Target, the ribosome assembly RNA-binding protein YhbY from a Bacillota bacterium: MLSSKARSYLRMMGNELEPVVYIGREGVSEAIISQADGVLETRELVKVRLLPDKGLTARAIAEILAGATGADIVQVVGNNFLLFRASVKKPRIELPAD

Starting nanobody (VHH): QVQLVESGGGLVQAGGSLRLSCAASGFTVSDFSPWWYRQAPGKEREWVAAITLEPDVTWYADSVKGRFTISRDNAKNTVYLQMNSLKPEDTAVYYCNVNRNTEDEPRINYWGQGTQVTVSA

Computed backbone of the complex, before any changes:
Amino acid sequence: MLSSKARSYLRMMGNELEPVVYIGREGVSEAIISQADGVLETRELVKVRLLPDKGLTARAIAEILAGATGADIVQVVGNNFLLFRASVKKPRIELPAD
Amino acid sequence: QVQLVESGGGLVQAGGSLRLSCAASGFTVSDFSPWWYRQAPGKEREWVAAITLEPDVTWYADSVKGRFTISRDNAKNTVYLQMNSLKPEDTAVYYCNVNRNTEDEPRINYWGQGTQVTVSA
């Protein structure tokens, strides 16, 4: 789906983003999934922050949230991760051609 | 040839149990993250259960937590969903999926054709 070039482009864009979804000790709830789904549709590239907690890793949470929302994992760094899902109705991010 | 084939669906009374199987061929299931999704009539497909890649963690949607169990048997190259205490709202087509969704690789998804589960009141 995402090429290597597109992933690099999205990571560069992501450096400027602030987290808009925060995941706490309850992990990936229905409310979090609904929130993430909404912001993915409006923004396409979304930074998520995992608040520190025992037994939860950013990589596992990113897998779960990405699978629940149909997103690609673009980056996992520390307790932050980037998700990307192109809007079907109104794409906003133009990815570089391969 | 890559293939996932679900089986074990059917009609069951509320409170009953079913075990879904998803047989994989053409690839090794342990190299992927197994997922179960479901789609009820008139609704969007929703996530039900998963085993993540790294770390290997099971996770469940709130609606099935405590009632459903995902597992796999690597010797049989098969993924399972044990469904207990079934409710009419669990009625759906259940889809097996395996995927790899990592930051360094193109995402890979393989889907089964689905198996119908119907829970009567």

The site centered on the target helix running from Arg59 to Ala68, the strand from Asp72 to Val76, and the N-terminal helix carrying Arg7 and Arg11. The nanobody's CDR1, CDR2 and framework covered the first of these, while CDR3 reached the other two. Numbering is sequential along each chain and follows no antibody scheme. All structures and effects on binding were computed rather than measured, with each outcome reflecting how a predicted interface was rated.

Trial 1, W35L/T52F/L53Y/W59Y, scored far below the starting design, which served as the reference, or best design so far. The variant could not be placed reliably. Binder Trp35, Thr52 and Trp59 had all rested against target Ile64, so disturbed packing there is a plausible cause, though no single replacement can be blamed.

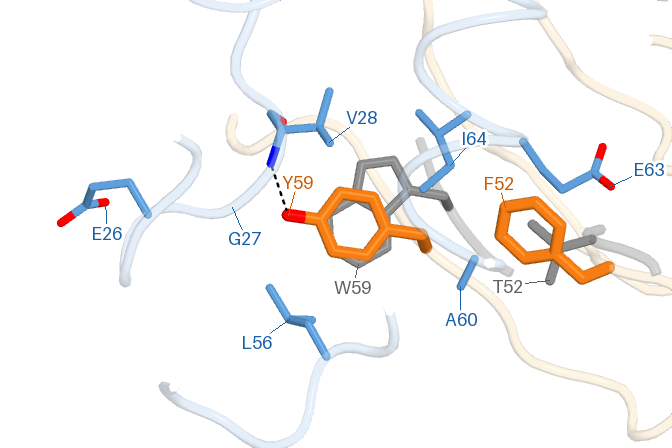
W59Y and T52F near target Gly27, Leu56 and Ile64, with old side chains gray, new ones orange and target residues blue. Here and below, any dashes link polar atoms that lie close in one sampled model; some don't hold up in repeat predictions, and the text doesn't count them.

In trial 2, D104T left computed binding about level and was not kept. A salt bridge to target Arg11 gave way to a glancing contact with Arg7, suggesting that this ion pair contributed little.

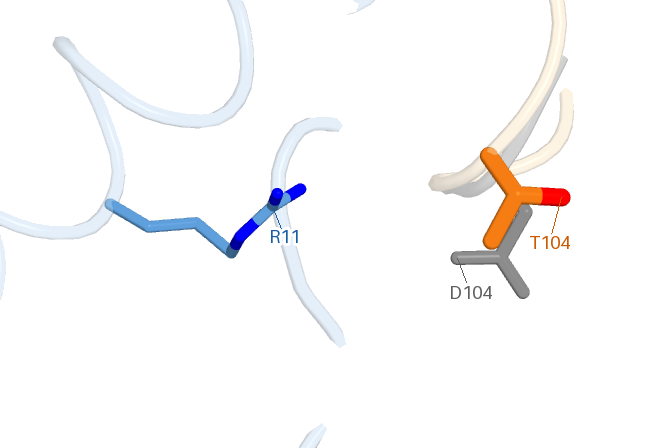
D104T beside target Arg11.

With L53M/E103S/P106N/R107T in trial 3, the modelled interaction got much weaker, and no dependable pose emerged. Binder Glu103 and Arg107 had formed salt bridges with target Arg59 and Asp72, respectively, which short, neutral side chains cannot reproduce.

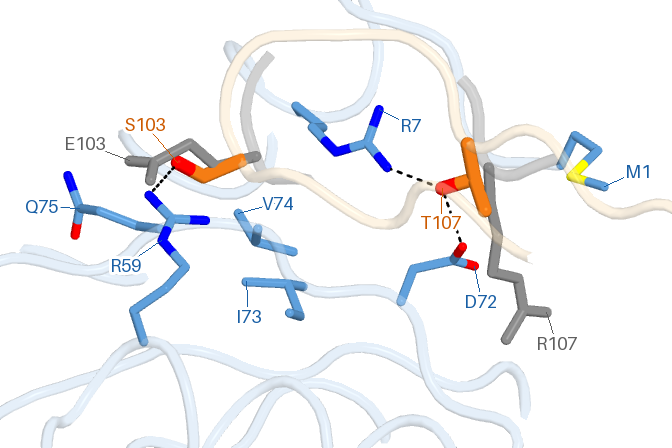
E103S and R107T with target Arg59, Asp72 and Gln75.

Trial 4, L53I/T102W/E105S/P106F, was computed to be unfavorable. The new Trp102 lay against target Arg59, and Phe106 against the target's N-terminus. Meanwhile, binder Trp47 lost contact with target Ile64, and binder Glu54 lost its backbone hydrogen bond to Glu63. The added bulk may have cost some of the fit on the helix.

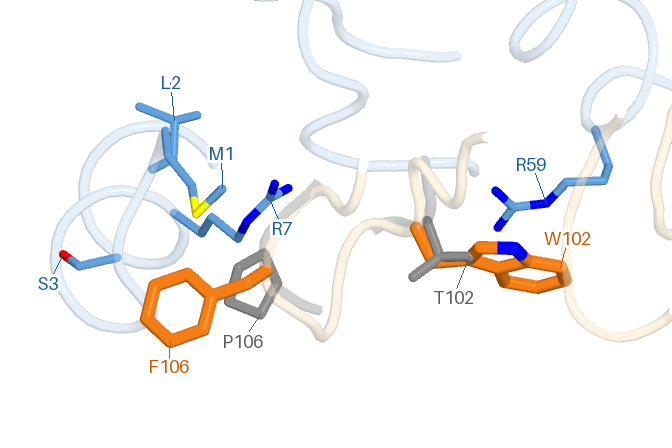
P106F and T102W with target Met1, Leu2, Ser3 and Arg59.

Trial 5 combined E54R/N101G/E103S/R107K, and computed binding dropped sharply, leaving the pose uncertain. Binder Asn101, Glu103 and Arg107 had hydrogen bonded to the target backbone in and just before the strand, so changing them together probably loosened CDR3.

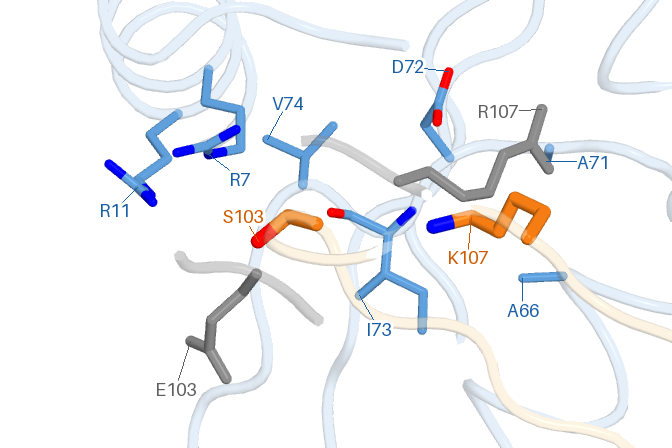
E103S and R107K near target Arg7, Arg11 and Asp72.

N101R, in trial 6, scored below the reference. Arginine touched target Ala66 and Ile73 but lacked the asparagine's hydrogen bonds to the backbone of Ala71 and Ile73. Binder Arg107 also lost its bonds to target Gly70 and Ala71. A compact amide, able both to donate and to accept hydrogen bonds, seems better suited to this exposed backbone.

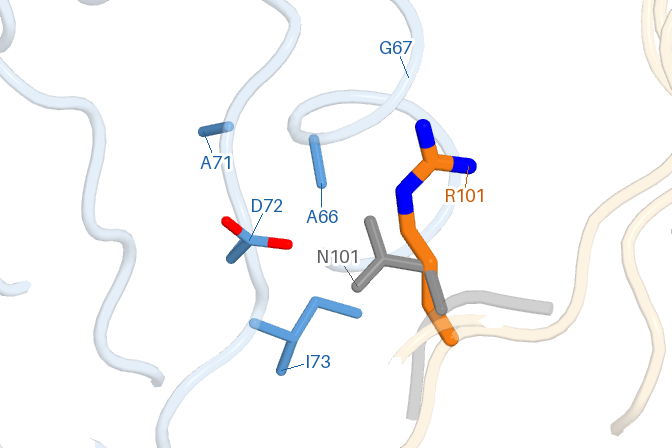
N101R among target Ala66, Ala71 and Ile73.

Trial 7, E54D/P55R/N99D/E103D, strengthened the modelled interaction and became the reference. Binder Asp54 kept its backbone bond to target Glu63, added a hydrogen bond to Thr57 and settled against Arg59 and Ala60. In the binder, Arg55 still met target Thr57, Asp103 retained the glutamate's contacts, and Asp99 had no steady partner. Binder Trp59 gained a bond to the backbone of target Val28, although some contacts elsewhere were lost. The shorter acid at 54 is an appealing explanation, but it was not tested alone.

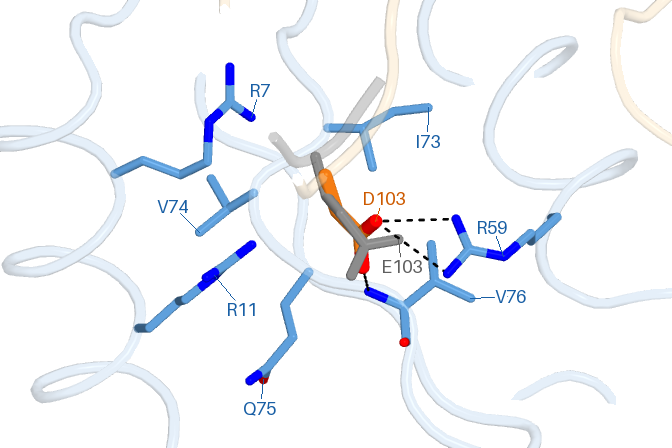
E103D with target Arg11, Arg59, Gln75 and Val76.

In trial 8, R55G was expected to hurt greatly, and the binder had no reliable placement. Arginine had leaned on target Thr57. Glycine removes that contact and frees the backbone, which may have unsettled CDR2.

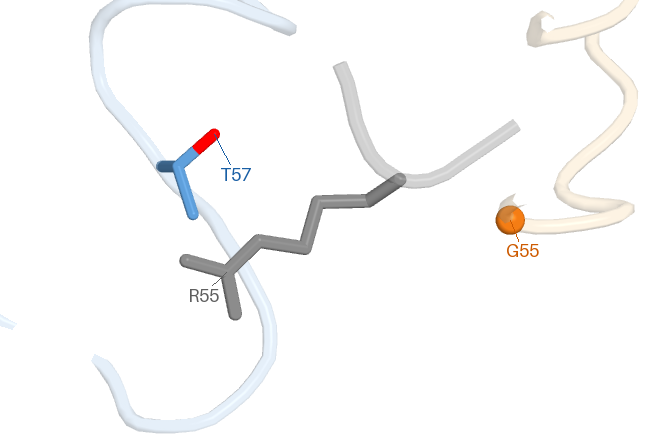
R55G by target Thr57, overlaid on the reference pose.

Trial 9, W35I, scored far below the reference and gave no trustworthy pose. The tryptophan had covered target Ile64 and Gly67. A glycine leaves a flat patch on a helix that a broad ring can cover, and isoleucine probably could not span it.

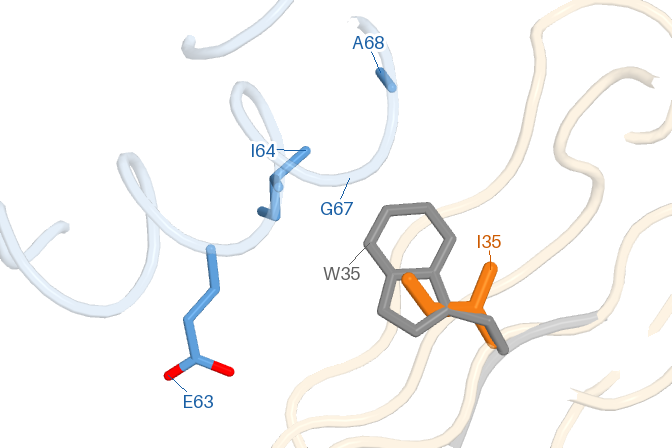
W35I near target Ile64 and Gly67, overlaid on the reference pose.

T52K/L53H/R55S/D103Y was computed to be highly unfavorable in trial 10, with the binding geometry unresolved. Lysine may have crowded the space that binder Thr52 occupied against target Ala60, Glu63 and Ile64, while tyrosine removed the charge that had paired with target Arg59.

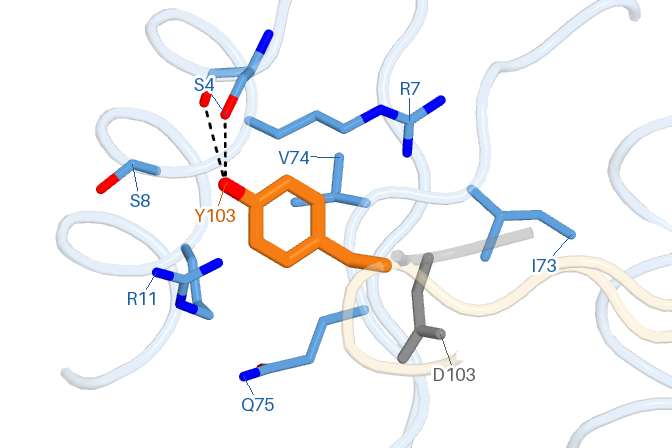
D103Y near target Arg7, Arg11 and Gln75.

Trial 11 made the single replacement R107D, and computed binding fell steeply. No convincing pose remained. The arginine had paired with target Asp72 and bonded to the Ala71 backbone, so reversing its charge likely turned attraction into repulsion.

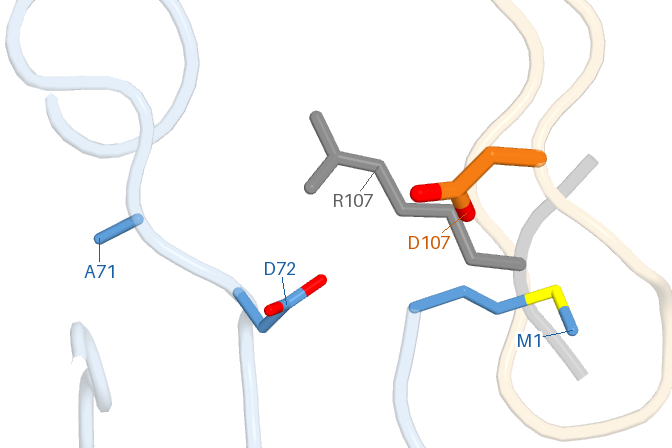
R107D with target Met1, Ala71 and Asp72.

In trial 12, L53H/D54Q/N101R/D103M made the modelled interaction far weaker and the placement doubtful. The set included N101R, already unfavorable alone, and removed the aspartates that had engaged target Thr57 and Arg59. Several losses may have added up.

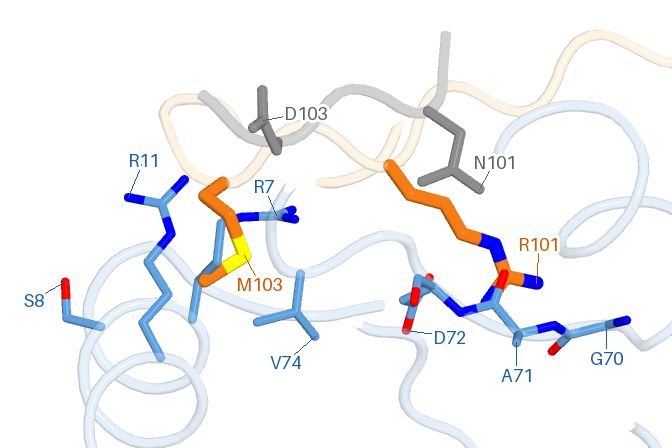
D103M and N101R near target Arg11, Ala71 and Asp72, overlaid on the reference pose.

Trial 13, D54G/V57I/W59F/D104Y, scored far lower than the reference, without a settled pose. Glycine cannot make the side-chain bond from binder Asp54 to target Thr57, and phenylalanine lacks the ring NH that binder Trp59 offered to target Val28. Either loss could have contributed.

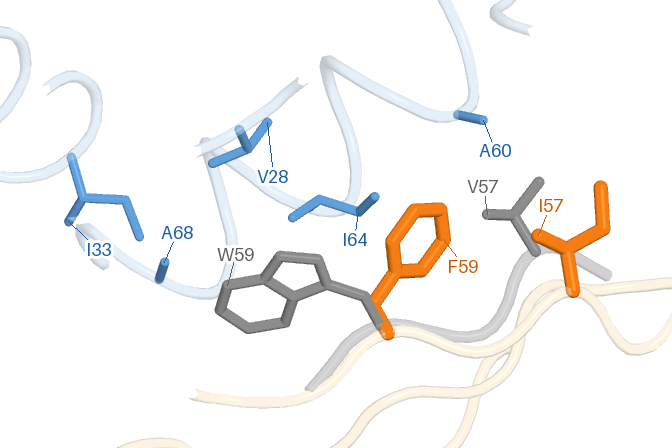
W59F and V57I near target Val28, Ala60 and Ile64, overlaid on the reference pose.

For trial 14, T52V/L53Y/D54A/R107T sent computed binding far down, and the complex was poorly defined. The side chains that had bonded to target Thr57 and Asp72 were both gone, possibly loosening CDR2 and CDR3 at once.

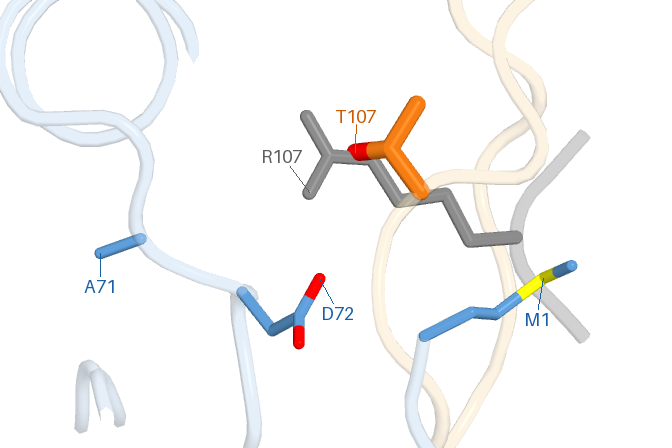
R107T near target Ala71 and Asp72, overlaid on the reference pose.

P106K, in trial 15, was expected to hurt severely and yielded no clear pose. Proline had only grazed target Arg7, so the contacts do not explain the result. Lost loop rigidity or a positive charge near that arginine might.

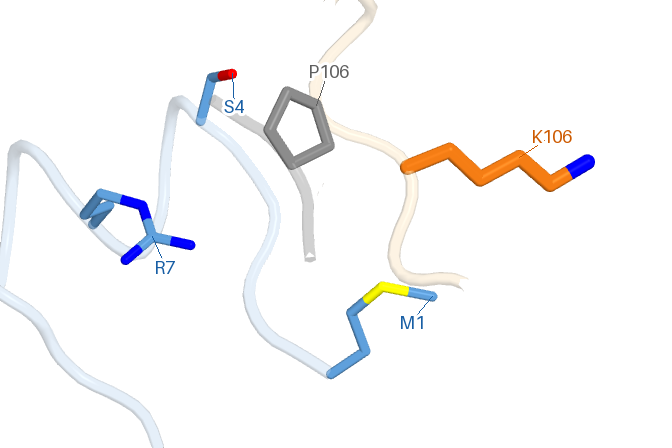
P106K near target Met1, Ser4 and Arg7, overlaid on the reference pose.

Trial 16, S33T, scored above the reference and was carried forward. Serine had scarcely reached target Glu63, whereas threonine hydrogen bonded to it, perhaps because its branched side chain held the hydroxyl in place. Binder Arg107 also regained its bond to target Gly70, and binder Pro106 met target Met1, while binder Tyr37 lost its bond to target Gly67.

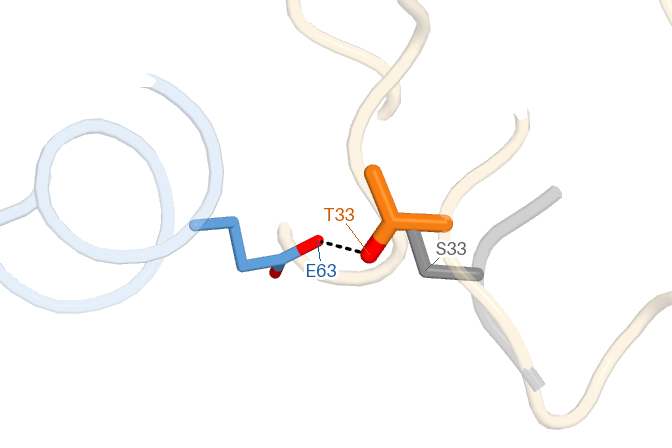
S33T beside target Glu63.

In trial 17, D54Y made little difference to computed binding, and the reference stood. Tyrosine lost the hydrogen bond to target Thr57 but lay against Thr57 and Arg59 and kept the backbone bond to Glu63. Ring packing may have compensated, so an acid did not appear essential here.

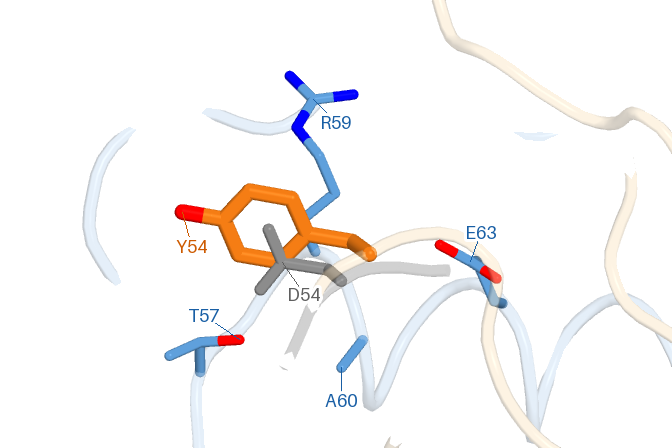
D54Y with target Thr57, Arg59, Ala60 and Glu63.

The best design carried S33T/E54D/P55R/N99D/E103D and scored far above the start, with a confidently predicted interface: QVQLVESGGGLVQAGGSLRLSCAASGFTVSDFTPWWYRQAPGKEREWVAAITLDRDVTWYADSVKGRFTISRDNAKNTVYLQMNSLKPEDTAVYYCNVDRNTDDEPRINYWGQGTQVTVSA

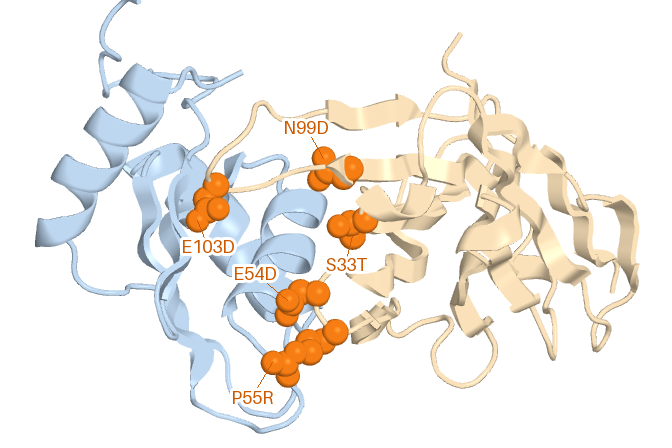
The final complex, with the target pale blue, the binder pale orange and side chains that differ from the start as orange spheres.

The predictions favored a binder that covers the target's helix with aromatic rings and meets the adjoining strand with well-placed polar groups. On the helix, binder Trp35, Trp47 and Trp59 covered the patch around target Ile64, Gly67 and Ala68, with the most direct evidence for a large ring at 35. Target Glu63 was best served by threonine at binder position 33, alongside the small Thr52 and the CDR2 backbone. Binder position 54 accepted aspartate or tyrosine.

In CDR3, the predictions favored asparagine at 101 for the target backbone, an acid at 103 for target Arg59 (though this position was only changed along with others), proline at 106, and arginine at 107 for target Asp72. The acid at binder position 104 appeared dispensable. The replacements to avoid were isoleucine at 35, glycine at 55, arginine at 101, lysine at 106 and aspartate at 107, along with combinations that strip several polar anchors at once.